# Substitutions in a nanobody against the At2g42465 MATH domain

The starting design is a nanobody modelled against the MATH domain of At2g42465, an Arabidopsis thaliana protein. It sits with its CDR2 along a target strand and the adjoining loops. Every structure and change in binding described here is a computational prediction, not an observation.

Target: RKALTLTVTNFSQKSSPINSPPFPSGGCNWYIKFYPKGSADDNYLSLFLSPDDPKSLGLNWKRRANFYFVLLNQSGKELHRTPEIGDQWFCDDSLSWGFPQTLPRKKLLDKIFLDNDRFNIEIYI

Starting design: QLQLVESGGGLVQAGGSMRLSCAASRNTVGYIVGWHRQAPGKQRELVAKIYKLAVSQADSVKGRFTISRDNTKNTVYLQMNSLKVEDTAVYYCAARNRDTGETYWGQGTQVTVSS

A model of the two together, with the target as the first chain:
């Protein structure tokens, strides 16, 4: 089920990570962290999911989620889809899970792929 | 049943780079494989872990360390860049069977970062 759409504008000018607004799913709030120049290899886009406020979840908190990301252009054409992560636990030791390599950055900079230097990121949980 | 052998540790100057390897005795695709570290006088802490194509990493090493996997060699790597004296620790590889929770540990490899 789609939990959030994050719209990225002026993509060619983005270099710093971008956080989505918090969104509810499965009894807690989450956010997406998007790395336009990757979390490790700046040739790729990276996408991560994190609980929004883990301190408020109590001592020894755990949350489980299975999710995937879809990247789409402005007209809704799918540009990339990650695999499902499989049910993964989030806890104090594992504050985020995500994909360090999704779509190559060069492919998004090709004007055939993007219209108006923008695209959408959807997360399904 | 599953054996893990770490390698690649040693002495490095601050600002340098090093790559650790965790060789598994067999395929670890169904496992969450991770690197932990324990500095002198401190508790062991998770550094990074990988399951299939997805990763999770500690905030303290974000942007500097990269976990990756080569399934053809049954090996998980930790690429460590921009090393700091604070990264000095024994680094342990661990693999947790996703279905059973059973966890296997390597014996560790020492990383020493000098100023």
């Amino acid at each position: 089920r789609k939990a959030l759409t994050l719209t990225v504008t002026n993509f060619s000018q983005k270099s710093s990570p971008i956080n989505s607004p918090p969104f509810p799913s499965g009894g807690c709030n989450w956010y997406i962290k998007f790395y336009p120049k990757g979390s490790a290899d700046d040739n790729y886009l990276s996408l991560f999911l994190s609980p929004d406020d883990p301190k408020s979840l109590g001592l020894n908190w755990k949350r489980r989620a299975n999710f995937y990301f879809v990247l789409l252009n402005q007209s809704g054409k799918e540009l990339h889809r990650t695999p499902e992560i499989g049910d993964q636990w989030f806890c104090d030791d594992s504050l985020s899970w995500g994909f360090p390599q999704t779509l190559p950055r060069k492919k998004l900079l090709d004007k055939i792929f993007l219209d108006n230097d923008r695209f959408n990121i959807e997360i399904y949980i | 049943q599953l054996q893990l052998v770490e390698s690649g540790g040693g002495l490095v100057q601050a600002g340098g780079s090093m790559r650790l390897s965790c060789a598994a005795s067999r395929n670890t695709v169904g496992y969450i494989v991770g690197w932990h570290r324990q500095a002198p006088g401190k508790q062991r802490e998770l550094v990074a872990k990988i399951y299939k194509l997805a990763v999770s990493q500690a905030d303290s090493v974000k942007g500097r360390f990269t976990i990756s996997r080569d399934n053809t060699k049954n090996t998980v790597y930790l690429q460590m860049n921009s090393l700091k004296v604070e990264d000095t620790a024994v680094y342990y590889c661990a693999a947790r069977n996703r279905d059973t929770g059973e966890t296997y540990w390597g014996q560790g490899t020492q990383v020493t970062v000098s100023s």

Numbering runs sequentially along each chain, without an antibody scheme. The binder's Val55 forms a backbone hydrogen bond with target Gly98, while its Lys49, Tyr51, Ala54 and Ser56 gather around target Trp97. From CDR3, Arg98 reaches the backbone of target Asp87, and framework residues Leu46 and Thr66 rest on target Asp93 and Ala40.

Each step alters the baseline, the highest-ranked binder so far.

## Step 1: Val55 to Ser

This substitution is predicted to destabilize the complex severely. Besides its backbone bond, valine lies against target Phe48 and Pro100; with serine, the binder has no reliable placement. Serine could make the same backbone bond, so lost nonpolar packing is the likelier cause.

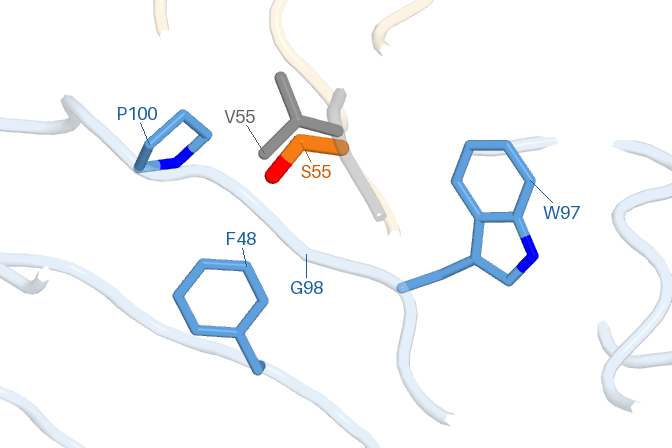
Val55 to Ser, with the old side chain gray, the new one orange, and target Phe48, Trp97, Gly98 and Pro100 blue. Here and below, any dashes link polar atoms that lie close in one sampled model; the discussion ignores those that don't recur across predictions.

## Step 2: Ile32 to Leu, Lys49 to Asp, Ser56 to Ile

Predicted binding is much weaker, and the pose becomes uncertain. In the baseline, Lys49 hydrogen-bonds to target Ser94 and Ser56 to the backbone of target Ser96, while Ile32 only grazes the surface. Aspartate reverses a charge and isoleucine removes a hydroxyl, but their effects cannot be separated.

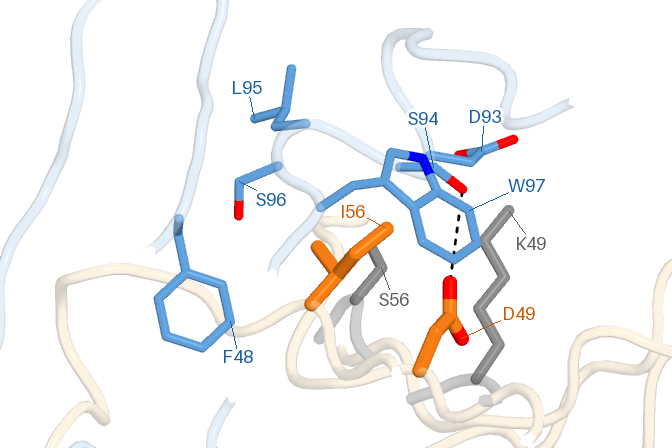
Ser56 to Ile and Lys49 to Asp beside target Asp93, Ser94, Ser96 and Trp97.

## Step 3: Lys52 to Val, Asp99 to Ala

The pair is predicted to improve binding and becomes the baseline. Neither position touches the target steadily, before or after, although binder Tyr51 gains packing against target Ile85. Removing two charges may help indirectly; the contacts offer no firm explanation.

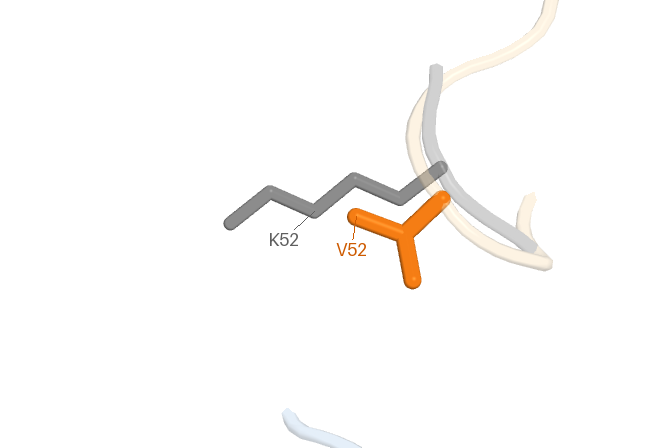
Lys52 to Val, with no target residue near enough to draw.

## Step 4: Lys49 to Ser

Serine here ranks far lower, with no dependable binding mode. Lysine both lies along target Trp97 and hydrogen-bonds to target Ser94, and serine is probably too short to do both jobs.

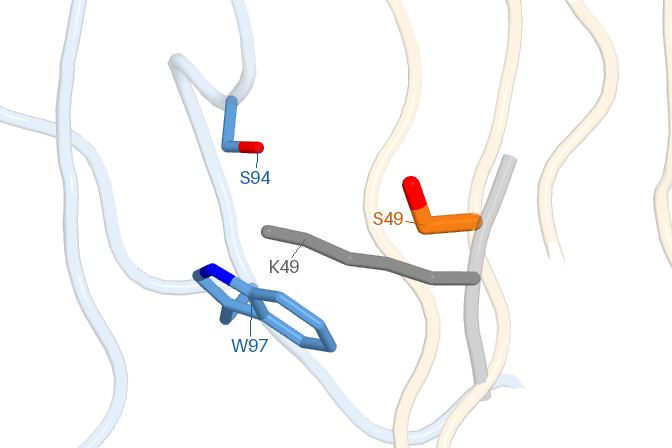
Lys49 to Ser next to target Ser94 and Trp97.

## Step 5: Tyr51 to Glu, Ser56 to Met, Gln57 to Tyr

Together these are predicted to impair binding sharply, leaving the interface unresolved. Glutamate puts a charge where tyrosine covers target Ile85 and Trp97, and methionine lacks the hydroxyl of Ser56. Gln57 only brushes target Ser96, though its bulkier replacement could also contribute.

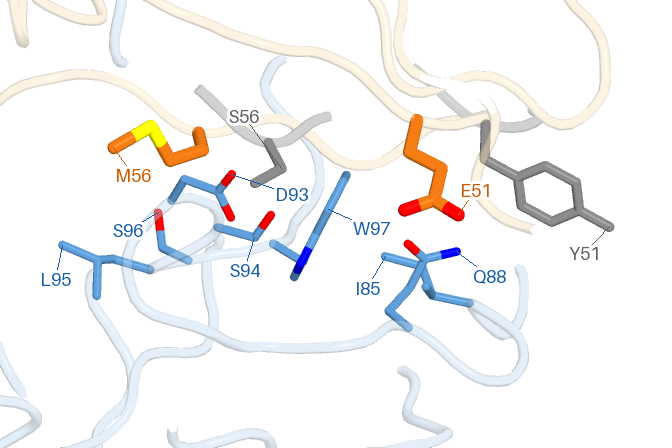
Ser56 to Met and Tyr51 to Glu among target Ile85, Gln88, Ser96 and Trp97.

## Step 6: Leu53 to Met

Methionine is predicted to diminish binding. Leucine touches target Pro83 and Phe99, whereas methionine keeps only Pro83. A branched side chain seems to fit against the aromatic ring better than a flexible, linear one.

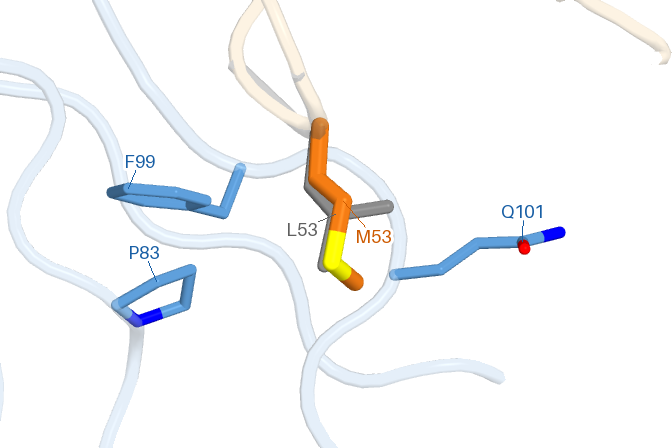
Leu53 to Met with target Pro83, Phe99 and Gln101.

## Step 7: Tyr51 to Phe, Ser56 to Asp, Arg98 to His

This variant ranks far below the baseline and cannot be placed with confidence. Phenylalanine retains the ring that meets target Ile85 and Trp97. Aspartate, however, cannot donate a hydrogen bond as serine can, and histidine may fall short of the target Asp87 backbone. Any of the three could be responsible.

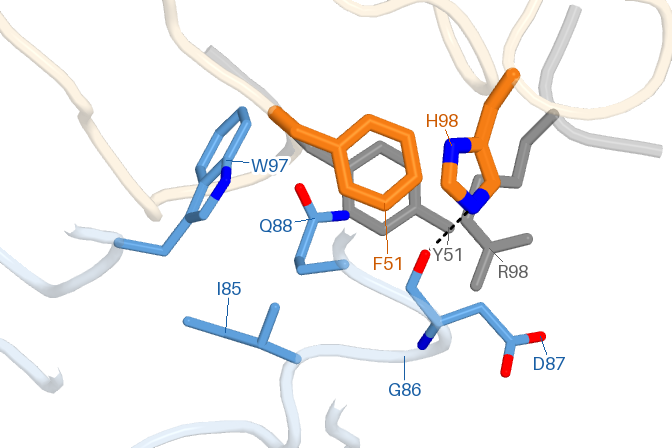
Arg98 to His and Tyr51 to Phe near target Ile85, Asp87 and Trp97.

## Step 8: Leu53 to Ile

Isoleucine is predicted to stabilize the complex and is carried forward. It keeps both target Pro83 and Phe99. Nearby, target Ile85 exchanges binder Ala54 for Val52 as a partner, and binder Val55 loses target Phe48. Branching closer to the backbone may reseat the loop, though these shifts do not clearly explain the gain.

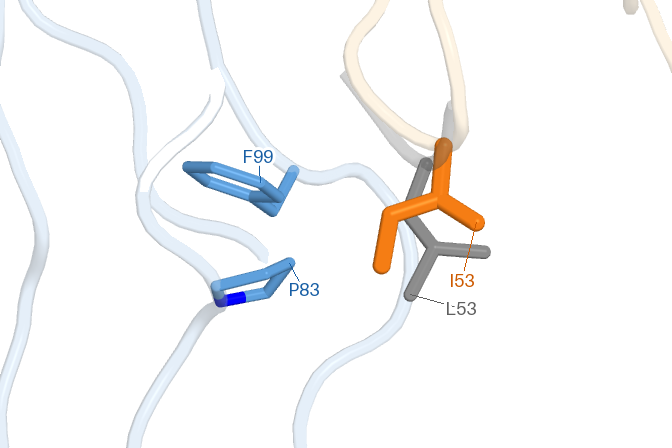
Leu53 to Ile beside target Pro83 and Phe99.

## Step 9: Lys49 to Leu, Val52 to Met

Predicted binding is weaker. Leu49 still lies on target Trp97 but lacks the hydrogen bond to target Ser94. Met52 touches target Pro83 as well as Ile85, and binder Leu46, Ala54 and Val55 also gain packing. The lost bond may outweigh these additions, or position 52 may tolerate bulk poorly.

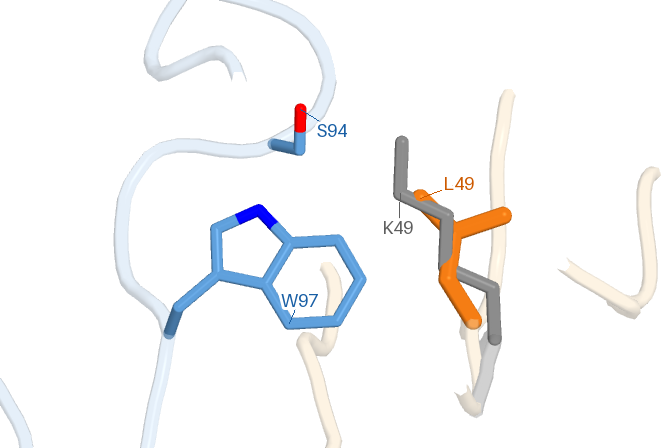
Lys49 to Leu with target Ser94 and Trp97.

## Step 10: Lys49 to Tyr, Ala54 to Tyr, Arg98 to Tyr

The three tyrosines are predicted to destabilize the complex greatly, and no clear pose emerges. Two replace side chains that hydrogen-bond to target Ser94 and Asp87. The other introduces a large ring where alanine tucks against target Trp97 and Phe99, probably crowding that spot.

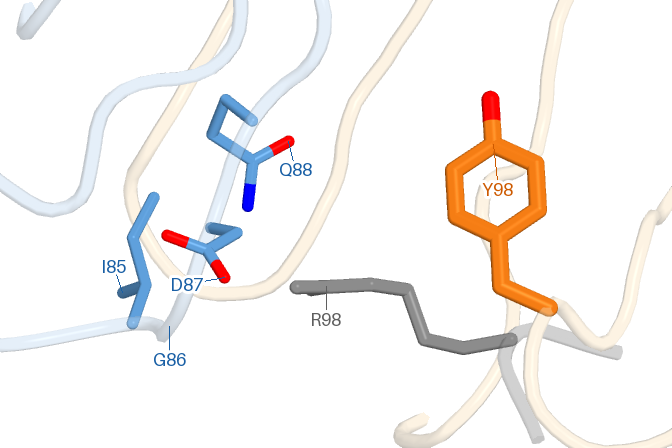
Arg98 to Tyr, laid onto the earlier design's pose, near target Gly86, Asp87 and Gln88.

## Step 11: Ile32 to Leu, Tyr51 to Asn, Ala54 to Pro

The combination ranks much lower, and its placement is unreliable. Asparagine offers target Ile85 and Trp97 little nonpolar surface, and proline may distort the backbone beside the bond to target Gly98. Ile32 only skims target Trp97, but its share is unknown.

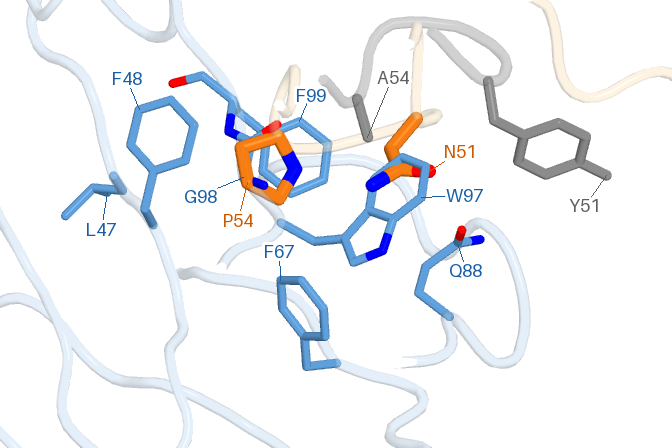
Tyr51 to Asn and Ala54 to Pro, overlaid on the earlier pose, with target Gln88, Trp97, Gly98 and Phe99.

## Step 12: Tyr51 to Lys, Ser56 to Val, Arg98 to Tyr

Binding is predicted to be far weaker, with no settled interface. The variant gives up the ring lying on target Ile85 and Trp97, along with the side chains that bond to the target backbone at Ser96 and Asp87. Each loss is a plausible cause.

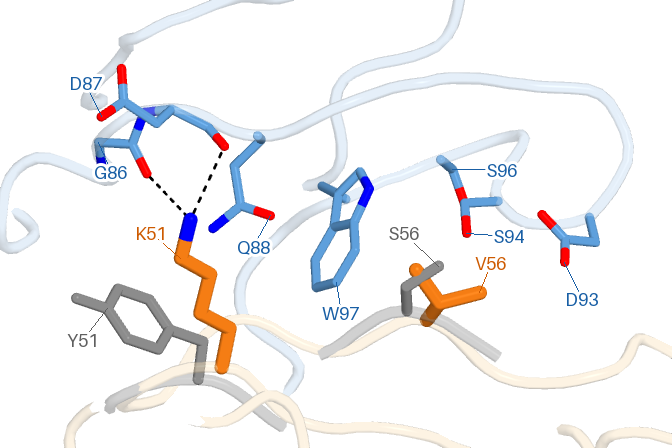
Tyr51 to Lys and Ser56 to Val near target Gln88, Ser96 and Trp97.

## Step 13: Ile53 to Met, Val55 to Phe

These two are predicted to diminish binding steeply, and the pose is in doubt. Methionine alone already ranks below leucine at position 53. Phenylalanine may be too large to sit by target Pro100 while preserving the backbone bond to target Gly98.

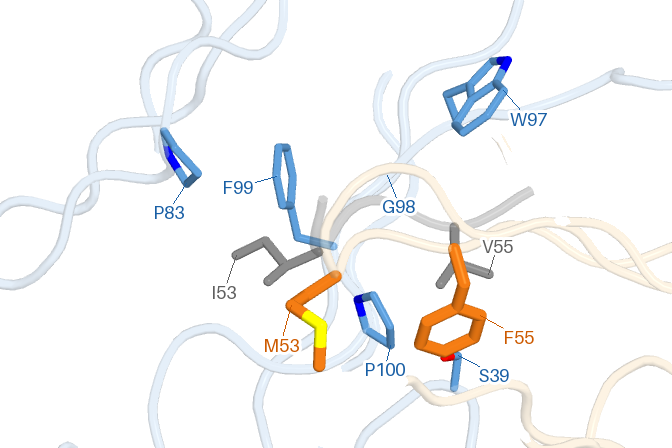
Val55 to Phe and Ile53 to Met, placed on the earlier pose, with target Pro83, Gly98, Phe99 and Pro100.

## Step 14: Ile53 to Leu, Gln57 to Ser, Arg98 to Lys

This set is predicted to boost binding and becomes the baseline. Lys98 keeps the bond to the target Asp87 backbone and adds packing against target Gly86, while Ser57 lightly touches target Asp93. Leu53 holds target Pro83 and Phe99, target Ile85 returns from binder Val52 to Ala54, and binder Val55 regains target Phe48. Since step 8 favors isoleucine over leucine, the gain plausibly comes from position 57 or 98, though neither is isolated.

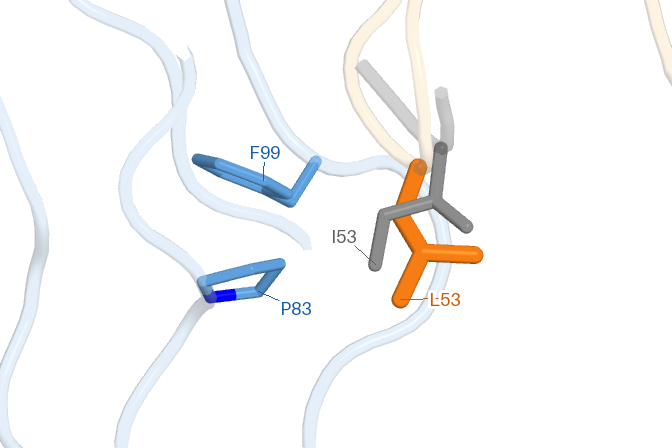
Ile53 to Leu beside target Pro83 and Phe99.

## Step 15: Ile32 to Thr, Ala54 to Ser, Val55 to Tyr

The variant ranks far lower and finds no convincing pose. Serine brings a hydroxyl into the nonpolar patch of target Ile85, Trp97 and Phe99, and tyrosine may overfill the space by target Phe48 and Pro100. An effect from the peripheral Ile32 cannot be excluded.

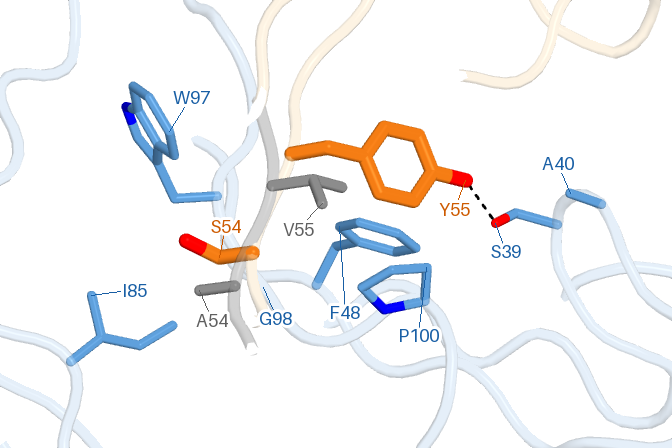
Val55 to Tyr and Ala54 to Ser among target Phe48, Ile85, Trp97 and Pro100.

## Step 16: Val52 to Trp

Tryptophan is predicted to impair binding severely. It keeps valine's contact with target Pro83 and adds target Ile85, while binder Lys62 gains a hydrogen bond to target Ser96. These contacts do not explain the drop; the large ring may strain the loop.

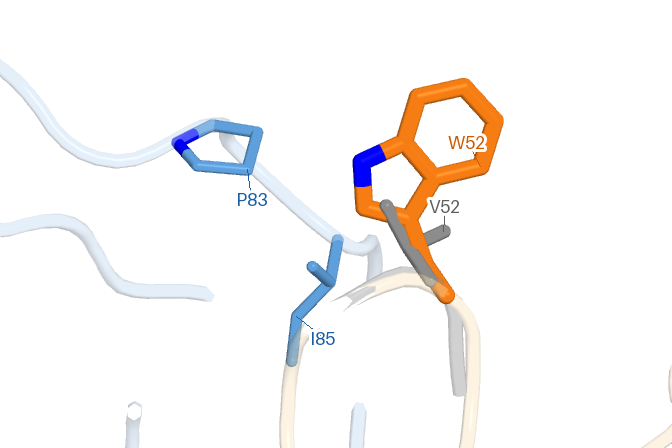
Val52 to Trp next to target Pro83 and Ile85.

## The design with Val52, Ser57, Lys98 and Ala99

The step 14 baseline ranks highest overall, with a confidently modelled interface and far stronger predicted binding than the start. It carries Lys52 to Val, Gln57 to Ser, Arg98 to Lys and Asp99 to Ala.

Final design: QLQLVESGGGLVQAGGSMRLSCAASRNTVGYIVGWHRQAPGKQRELVAKIYVLAVSSADSVKGRFTISRDNTKNTVYLQMNSLKVEDTAVYYCAARNKATGETYWGQGTQVTVSS

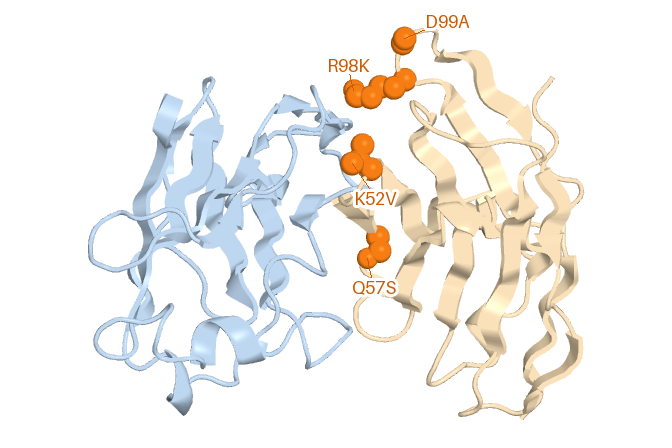
The final complex, with the target pale blue, the binder pale orange and side chains that differ from the start as orange spheres.

## What this target wants from a binder

The predictions favor a closely fitted CDR2 around target Trp97 and Phe99. Single substitutions support a long hydrogen-bond donor at binder position 49 (Lys), a branched aliphatic residue at 53 (Ile or Leu), and compact nonpolar residues at 52 and 55 (Val), with 55 paired to the target Gly98 backbone.

Combined substitutions suggest, less firmly, keeping the binder's aromatic Tyr51, small Ala54 and hydroxyl-bearing Ser56, with lysine or arginine at 98 to reach the target Asp87 backbone. The predictions disfavor shortening Lys49, serine at 55, methionine at 53, and aromatic bulk at 52 and probably at 54 and 55.